# Sequence changes in an antibody Fv against a Nocardia helix-turn-helix regulator

The target was a helix-turn-helix transcriptional regulator from Nocardia.

Target sequence: MAYRARLRSRTALRDVMSDRRIPVRVLARRAGCGKSIVGLLRSGARMTCTPAIAAKLAAGLDIPAETLFRIEE

Starting Fv, with each chain numbered sequentially: VH: EVQLVQSGAEVKKPGSSVKVSCKASGGIYRFDTDSWVRQAPGQGLEWMGVIIWVYGEADYAQKFQGRVTITADESTSTAYMELSSLRSEDTAVYYCARYEYGPRGSNGYYWGQGTLVTVSS VL: NFMLTQPHSVSESPGKTVTISCTRSSGKIGLSYVQWYQQRPGSAPTTVIYRYTKRQSGVPDRFSGSIDSSSNSASLTISGLKTEDEADYYCQSYDFISNQDVFGGGTKLTVL

Predicted starting complex, target first:
Amino acid sequence: MAYRARLRSRTALRDVMSDRRIPVRVLARRAGCGKSIVGLLRSGARMTCTPAIAAKLAAGLDIPAETLFRIEE
Amino acid sequence: EVQLVQSGAEVKKPGSSVKVSCKASGGIYRFDTDSWVRQAPGQGLEWMGVIIWVYGEADYAQKFQGRVTITADESTSTAYMELSSLRSEDTAVYYCARYEYGPRGSNGYYWGQGTLVTVSS
Amino acid sequence: NFMLTQPHSVSESPGKTVTISCTRSSGKIGLSYVQWYQQRPGSAPTTVIYRYTKRQSGVPDRFSGSIDSSSNSASLTISGLKTEDEADYYCQSYDFISNQDVFGGGTKLTVL
């Protein structure tokens, strides 16, 4: 059984990235993941990622992961 | 900076409910969270749940699922925790704890003064 | 889901240095930030450290936090120990899989 991390809203990642003034390229580097997945999550075109990626994205934004994502099975 | 003031102590009978409030003096920012943590006499800290202000969504510890409700009133900067079907083992000090988001970076975690709830016949 | 294990008690003399450990039972310590809270007798907890190493505003710089991947633990270090540091200390981290906070059992620090 695989867990997924789902954004709590379509705009959640975008809003935090805007507040922190962190562009896609910088966040992708901090999280160690591709720019395309960050861009898709930022736009809300993709709502899910692995829990590991979710944790790294949240750390890169200086926010608790549970504030951006909810885990689902 | 942020000051969290909780409602006063309560004495409750088994089977009843209690609703504890937690008011922030400095207001809230959209990604702030309020967690509820309790501490029975002589025991450690036990997490009950959290609410994220911007979403109005609460997550609950599985142990309390079905008995706890956490809500928030943005207009008064006040979060509430209601625990129903009280039992003697629910006697504890109930704390709210706030993660302060801060638009330029996390400002850390702040705690209310605690609310003693005593459940006795 | 994981547990955080702390020693039940530690003691040390004023002026000395004490370290309180917080060991994560499964998954790597670096996956979720660790916070440290201080609770003096009869008082509410207060935050000492968040995000592994960041001091909460107003906390003296003699308090520091660290992590060690080889022992899979976080540590709170208090140098220049003062009698006022006598308190219970709790570590806490978020369990992203079960979507809940996990607290360590607490450590009673005695300053002799």
């Amino acid at each position: 059984m695989a867990y997924r991390a789902r954004l709590r809203s379509r705009t959640a990642l975008r809003d935090v990235m805007s507040d922190r003034r962190i562009p896609v390229r910088v966040l992708a580097r901090r999280a160690g993941c591709g720019k395309s997945i960050v861009g898709l999550l930022r736009s809300g075109a993709r709502m899910t990622c692995t829990p590991a990626i979710a944790a790294k994205l949240a750390a890169g934004l200086d926010i608790p992961a549970e504030t951006l994502f909810r885990i689902e099975e | 900076e942020v000051q969290l003031v909780q409602s006063g102590a309560e004495v409750k009978k088994p089977g009843s409910s209690v609703k504890v409030s937690c008011k922030a003096s400095g207001g809230i920012y959209r990604f702030d969270t309020d967690s509820w943590v309790r501490q029975a006499p002589g025991q450690g800290l036990e997490w009950m749940g959290v609410i994220i202000w911007v979403y109005g969504e609460a997550d609950y510890a599985q142990k309390f699922q079905g008995r706890v409700t956490i809500t928030a009133d943005e207009s008064t900067s006040t979060a509430y925790m209601e625990l129903s079907s009280l039992r003697s083992e629910d006697t504890a000090v109930y704390y709210c704890a706030r993660y302060e988001y801060g638009p330029r970076g996390s400002n850390g975690y702040y705690w209310g003064q605690g609310t003693l709830v005593t459940v006795s016949s | 889901n994981f547990m955080l294990t702390q020693p039940h008690s530690v003691s040390e003399s004023p002026g000395k240095t004490v370290t309180i450990s917080c060991t994560r039972s499964s998954g790597k310590i670096g996956l979720s930030y660790v916070q440290w809270y201080q609770q003096r007798p009869g008082s509410a907890p207060t935050t000492v450290i968040y995000r592994y190493t960041k001091r909460q505003s107003g906390v003296p710089d003699r308090f520091s936090g660290s992590i060690d991947s080889s022992s899979n633990s976080a540590s709170l270090t208090i140098s220049g120990l003062k009698t006022e540091d006598e308190a219970d200390y709790y570590c806490q981290s978020y369990d992203f899989i079960s979507n809940q906070d996990v607290f360590g059992g607490g450590t009673k620090l005695t300053v002799l």

All structures and binding outcomes below were predicted by computation, and none was measured.

Variant 1. Heavy T33F, in CDR-H1, was predicted to bind much worse than the starting design, which served as the first reference. Heavy Thr33 had only grazed target Thr67, and with phenylalanine there the complex could not be modelled reliably. The larger ring may have been hard to accommodate in this sequence, but no new contacts were available to show it. The change was dropped.

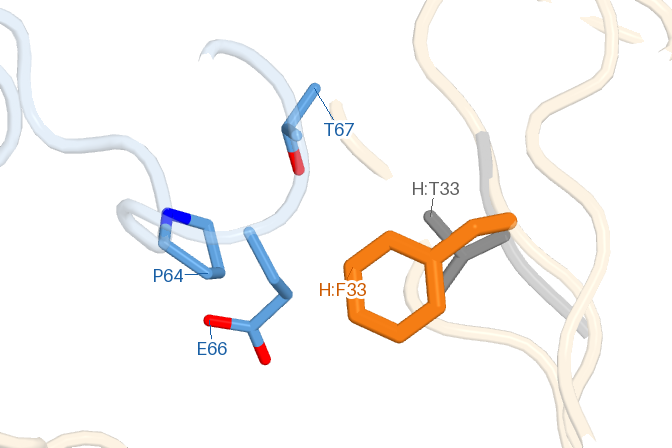
Heavy T33F near target Pro64, Glu66 and Thr67, with the old side chain gray, the new one orange and target residues blue. These views use one predicted model apiece and draw its polar contacts as dashes; some don't hold up in repeat predictions, and the text doesn't count them.

Variant 2. Heavy S106Y with light K28S/F96L was predicted to impair binding and was discarded. Heavy Ser106 in CDR-H3 had hydrogen-bonded to target Asp62, and light Phe96 in CDR-L3 had covered a hydrophobic target patch of Ala5, Pro51, Ala54, Ala65, Phe69 and Ile71. Light Lys28 had made no lasting contact. No dependable binding pose emerged, so damage to the polar anchor or the patch could only be inferred.

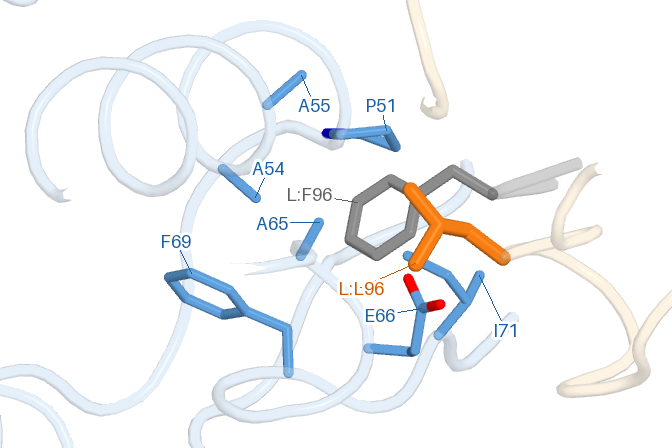
Light F96L beside target Pro51, Ala54, Ala65, Phe69 and Ile71.

Variant 3. Heavy Y29N/S106P with light L31M/F96L was expected to hurt considerably, and the reference stood. Heavy Tyr29 had hydrogen-bonded to target Asp19, while light Leu31 had brushed target Ala55. The variant's placement was uncertain. Proline has neither a hydroxyl nor a backbone NH, so it probably could not have reproduced the bonds from heavy Ser106 to target Asp62.

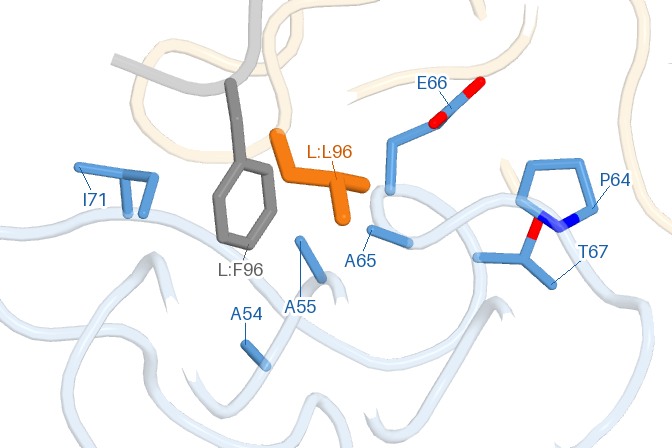
Light F96L, superposed on the earlier design's pose, near target Ala54, Ala65 and Ile71.

Variant 4. Heavy N107D with light L31M/F96M/N99Q was predicted to bind better and became the reference. Heavy Asp107 in CDR-H3 formed a salt bridge with target Arg20, where asparagine had lacked a regular partner. The longer light Gln99 packed against target Arg70 and Ile71 and hydrogen-bonded to the latter's backbone. Light Met31 reached target Ala52, and light Met96 retained part of the hydrophobic patch. The new polar contacts plausibly contributed, although no change was tested separately.

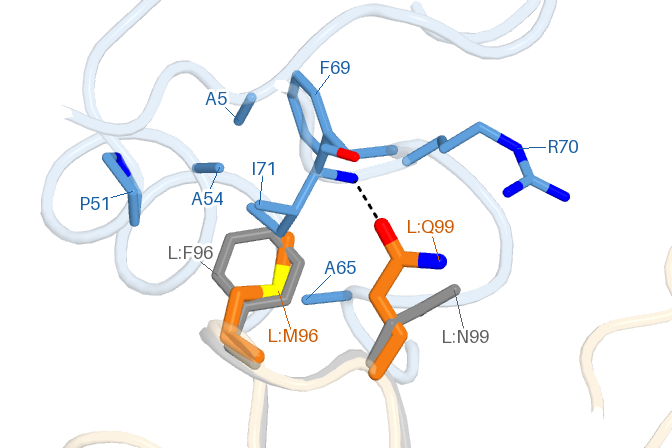
Light F96M/N99Q with target Ala65, Phe69, Arg70 and Ile71.

Variant 5. Light M31L/Y33I/Y94G was predicted to impair binding severely and was not kept. Light Tyr33 in CDR-L1 had lain against target Asp62 and Ile63 and hydrogen-bonded to target Asp62 and the Ala59 backbone, whereas isoleucine met only target Pro64. Glycine removed the packing of light Tyr94 against target Glu66, and light Leu31 gave up target Ala52. Losing both rings probably left this part of the interface poorly filled.

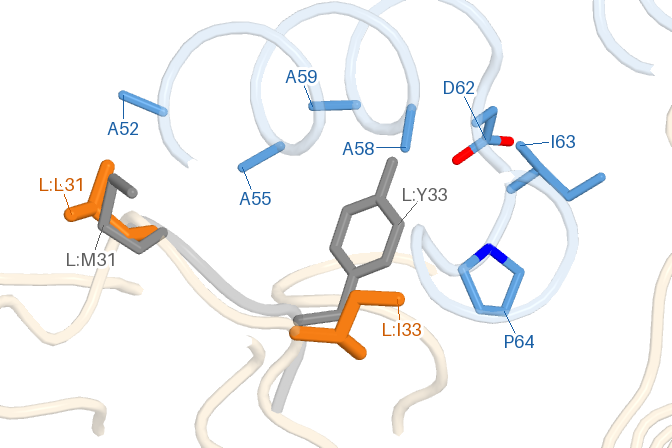
Light M31L/Y33I near target Ala52, Ala55, Ala59, Asp62 and Pro64.

Variant 6. Heavy R30H/F31T/E57W/R104D was predicted to bind worse and was set aside. Heavy His30 and Trp57 still touched the target but lost their predecessors' salt bridges to target Asp15 and Arg8, respectively. Heavy Thr31 met target Thr67 instead of Asp15 and Val16, and heavy Asp104 lost contact with target Asp19 and Arg21. Packing may have been a poor substitute for charge pairing.

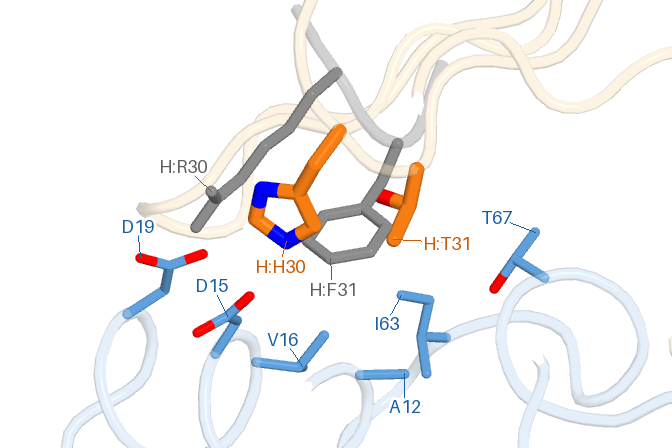
Heavy R30H/F31T with target Asp15, Val16 and Thr67.

Variant 7. Light Y33F alone was predicted to improve binding and was carried forward. Removing the hydroxyl cost the hydrogen bonds to target Ala59 and Asp62, but the ring now rested on Ala59 as well as Asp62 and Ile63. Light Met96 also gained contact with target Pro51 and Ala54. The site apparently valued a well-seated ring above the hydroxyl, whose bonds may not have repaid the cost of removing it from water.

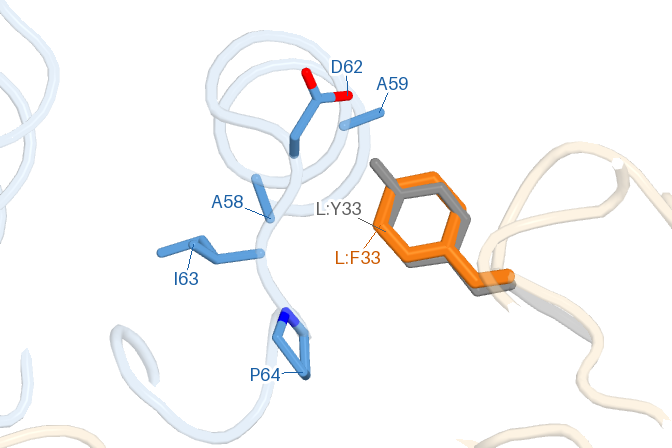
Light Y33F beside target Ala59, Asp62 and Ile63.

Variant 8. Heavy I52S/Y109R with light F33K/Q99W was expected to hurt greatly and was rejected. Salt bridges appeared from heavy Arg109 to target Glu66 and from light Lys33 to target Asp62, while heavy Ser52 stayed against target Arg8. Light Trp99 occupied the hydrophobic patch but lost the bond to the target Ile71 backbone. Light position 33 also lost target Ile63, and heavy Glu57 its bridge to target Arg8, suggesting a rearrangement that outweighed the gains.

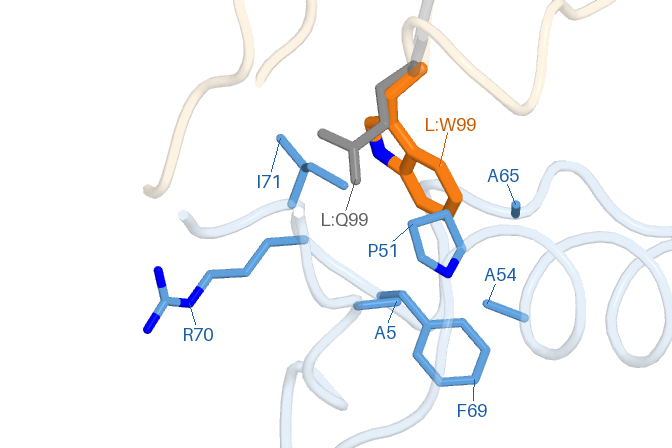
Light Q99W, with the old binder superposed on the new pose, near target Pro51, Ala65, Phe69 and Ile71.

Variant 9. With heavy A58E/Y99D and light R51L, the Fv was predicted to bind far worse, so the reference was retained. Heavy Tyr99 had rested on target Pro64 and Thr67, light Arg51 in CDR-L2 had paired with target Asp62, and heavy Ala58 had no steady partner. The variant could not be placed with confidence. A carboxylate facing a nonpolar proline and removal of the arginine were both plausible causes.

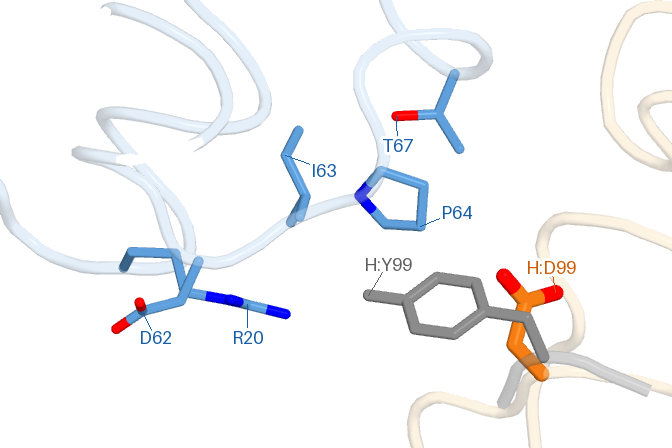
Heavy Y99D, superposed on the earlier design's pose, near target Asp62, Pro64 and Thr67.

Variant 10. Heavy R30Y/E57S with light Y94R was predicted to impair binding and was not adopted. Heavy Tyr30 added a hydrogen bond to target Asp15, and light Arg94 added a salt bridge to target Glu66. In CDR-H2, however, heavy Ser57 offered target Arg8 only a hydrogen bond in place of a salt bridge. That lost charge may have mattered, though the contacts did not clearly explain the result.

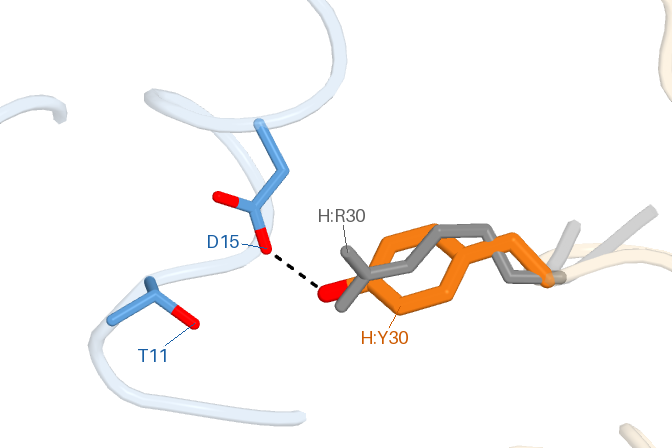
Heavy R30Y with target Thr11 and Asp15.

Variant 11. Heavy T33F/G102S with light S32V was expected to help, and all three changes entered the reference. Where threonine had barely reached the target, heavy Phe33 packed against target Pro64, Glu66 and Thr67. Nearby, heavy Arg30 gained hydrogen bonds to target Ser9 and Thr11 and heavy Phe31 reached target Ala12, although light Arg51 lost its salt bridge. Heavy Ser102 kept glycine's backbone bond to target Arg20, and light position 32 remained out of contact. Because T33F alone had fared badly in variant 1, its fit seemed to depend on the accompanying changes or on those adopted earlier.

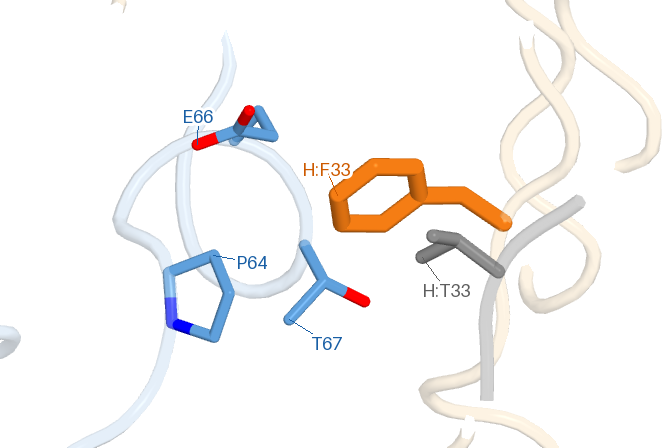
Heavy T33F beside target Pro64, Glu66 and Thr67.

Variant 12. Heavy R104S with light Y52N/M96L/Q99N was predicted to bind worse and was dropped. Light Leu96 gained target Pro51 but lost Ala54 and Phe69, while light Asn99 kept the hydrogen bond to target Ile71 without the packing. Heavy Ser104 lost arginine's contacts with target Asp19 and Arg21, and light position 52 made none either way. Heavy Phe31 also withdrew from target Ile63, Thr67 and Leu68, pointing to looser hydrophobic packing by both chains.

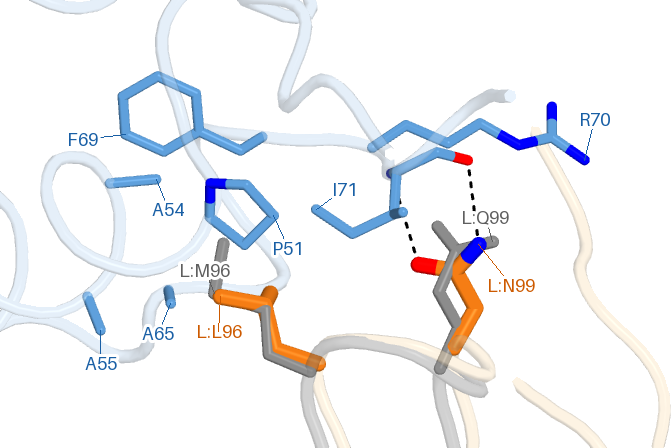
Light M96L/Q99N near target Pro51, Ala54, Phe69 and Ile71.

Variant 13. Heavy F31L/S102F/D107E with light Q99I was predicted to impair binding sharply and was discarded. Heavy Phe31 had nestled among target Ala12, Asp15, Val16, Ile63, Thr67 and Leu68, a surface that leucine scarcely reached. Light Ile99 could not supply glutamine's hydrogen bond to the target Ile71 backbone. These losses seemed the likelier causes, since heavy Glu107 preserved the bridge to target Arg20 and heavy Phe102 exchanged a backbone bond for packing against target Asp19 and Arg20.

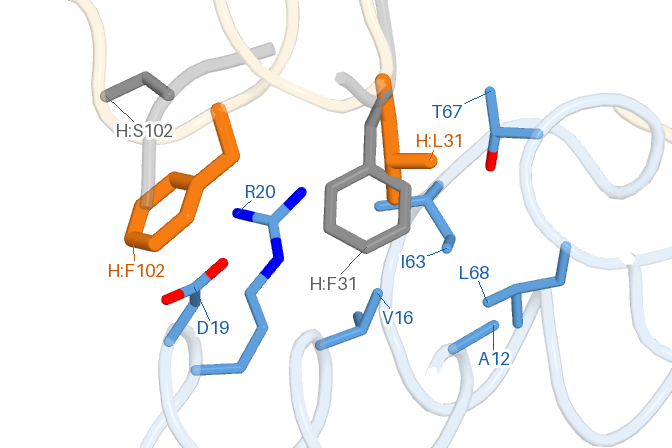
Heavy F31L/S102F with target Val16, Asp19, Arg20, Ile63 and Thr67.

Variant 14. Heavy R104L, in CDR-H3, was predicted to bind about as well as the reference, which kept its arginine. That residue had hydrogen-bonded to the target Asp19 backbone but also lain against the like-charged target Arg21. Leucine only skimmed both. The lost contacts and relieved repulsion may have cancelled, or the position may have contributed little.

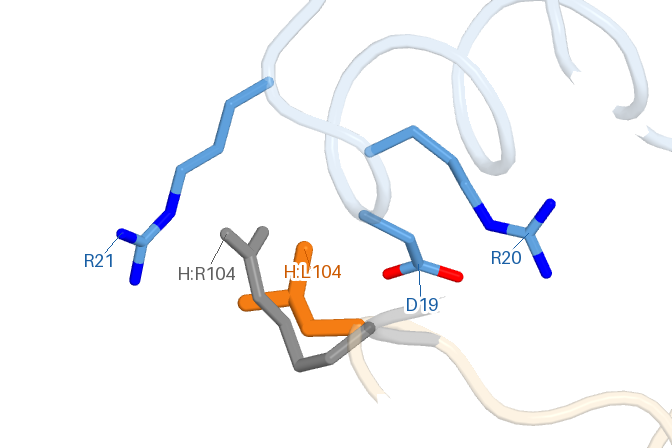
Heavy R104L near target Asp19, Arg20 and Arg21.

Variant 15. Heavy Y99F/Y101R/Y109A with light Y94F was expected to hurt substantially and was not retained. Heavy Tyr101 had hydrogen-bonded to target Asp19 and packed against Asp19, Arg20 and Ile63. Heavy Tyr99 and, marginally, Tyr109 had touched target Pro64, and light Tyr94 had met target Glu66. No trustworthy pose resulted. Arginine beside target Arg20 was a reasonable suspect, but its effect was not isolated.

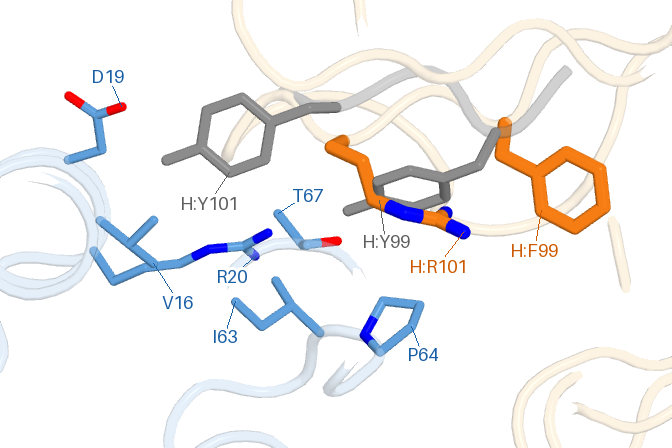
Heavy Y99F/Y101R with target Asp19, Arg20, Ile63 and Pro64.

Variant 16. With heavy I52D/V54Y/D107Y and light D101K, the Fv was predicted to bind much worse, leaving the reference unchanged. Heavy Asp52 paired with target Arg8, heavy Tyr54 newly bonded to target Thr11 and Asp15, and light Lys101 turned a repulsion with target Glu66 into a salt bridge. However, heavy Tyr107 replaced the bridge to target Arg20 with a hydrogen bond and packing, and heavy Arg30 and Phe31 lost their hydrogen bonds. Disturbing those established contacts may have cost more than the additions returned.

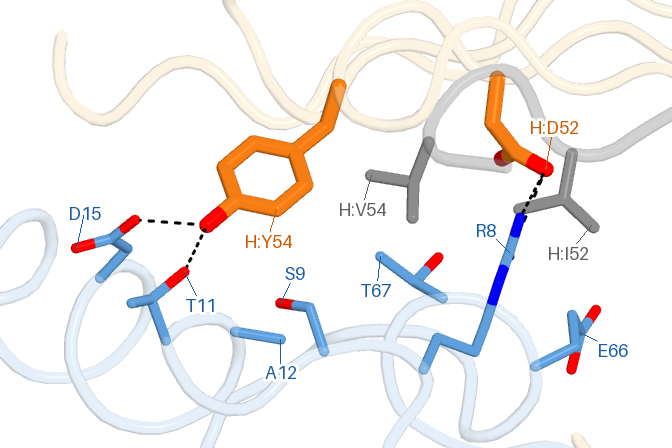
Heavy I52D/V54Y beside target Arg8, Thr11, Ala12 and Asp15.

Variant 17. Heavy E57S/A58T with light V32S/Q99N was predicted to impair binding greatly and was rejected. Heavy Glu57 had formed salt bridges with target Arg8 and Arg70, whereas serine only hydrogen-bonded to Arg8. Light Asn99 kept glutamine's contacts with target Ile71, and the other changed positions remained out of contact. The lost charge, together with heavy Phe31 leaving target Ile63 and Thr67, offered the likeliest explanation, though indirect effects could not be excluded.

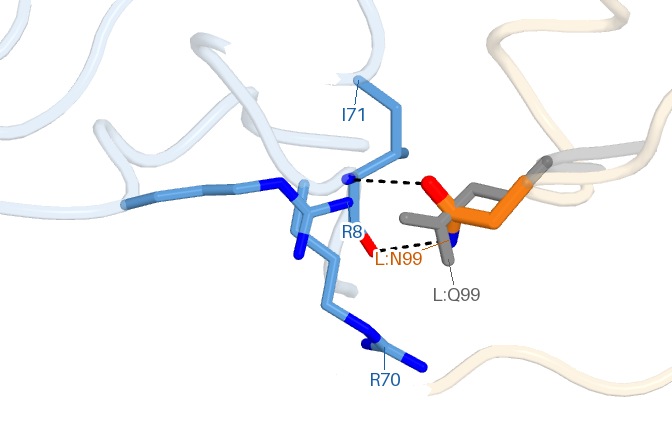
Light Q99N near target Arg8, Arg70 and Ile71.

The best design overall was variant 11, which carried heavy T33F/G102S/N107D and light L31M/S32V/Y33F/F96M/N99Q. It was predicted to bind far better than the starting Fv, and its interface was modelled with confidence.

Final Fv: VH: EVQLVQSGAEVKKPGSSVKVSCKASGGIYRFDFDSWVRQAPGQGLEWMGVIIWVYGEADYAQKFQGRVTITADESTSTAYMELSSLRSEDTAVYYCARYEYSPRGSDGYYWGQGTLVTVSS VL: NFMLTQPHSVSESPGKTVTISCTRSSGKIGMVFVQWYQQRPGSAPTTVIYRYTKRQSGVPDRFSGSIDSSSNSASLTISGLKTEDEADYYCQSYDMISQQDVFGGGTKLTVL

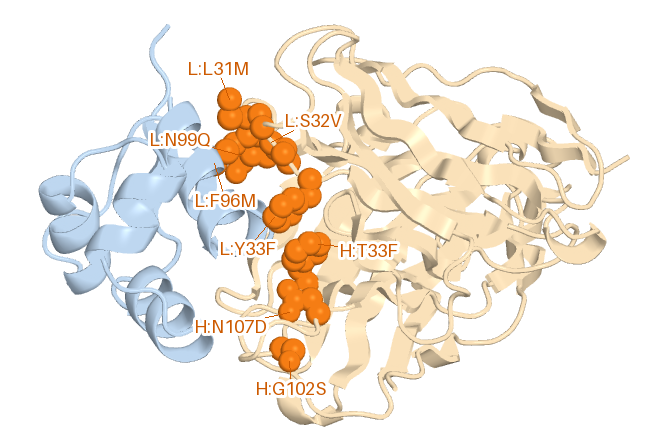
The whole final complex, with the target pale blue, the binder pale orange and side chains that differ from the start as orange spheres.

The predictions favored an aromatic core against the target's helices and the loop around its Asp62 to Pro64. Heavy Phe31 spanned target Val16, Ile63 and Leu68, heavy Tyr99 and Tyr101 covered target Pro64 and Arg20, and light position 33 preferred phenylalanine to tyrosine. Heavy Phe33 joined this core, but only in a compatible sequence. At the hydrophobic patch around target Ala65, Phe69 and Ile71, the favored arrangement was a flexible, nonpolar light Met96 beside light Gln99, whose amide bonded to the target backbone.

Around the core, the predictions favored acidic side chains at heavy 57, facing target Arg8 and Arg70, and at heavy 107, facing target Arg20, with heavy Arg30 engaging target Ser9, Thr11 and Asp15. Heavy 104 tolerated leucine. They disfavored variants that replaced core rings with smaller or charged residues, neutralized heavy Glu57, placed leucine at light 96, or added salt bridges at the expense of existing contacts. Most of these preferences came from combined changes and were therefore less certain for any single position.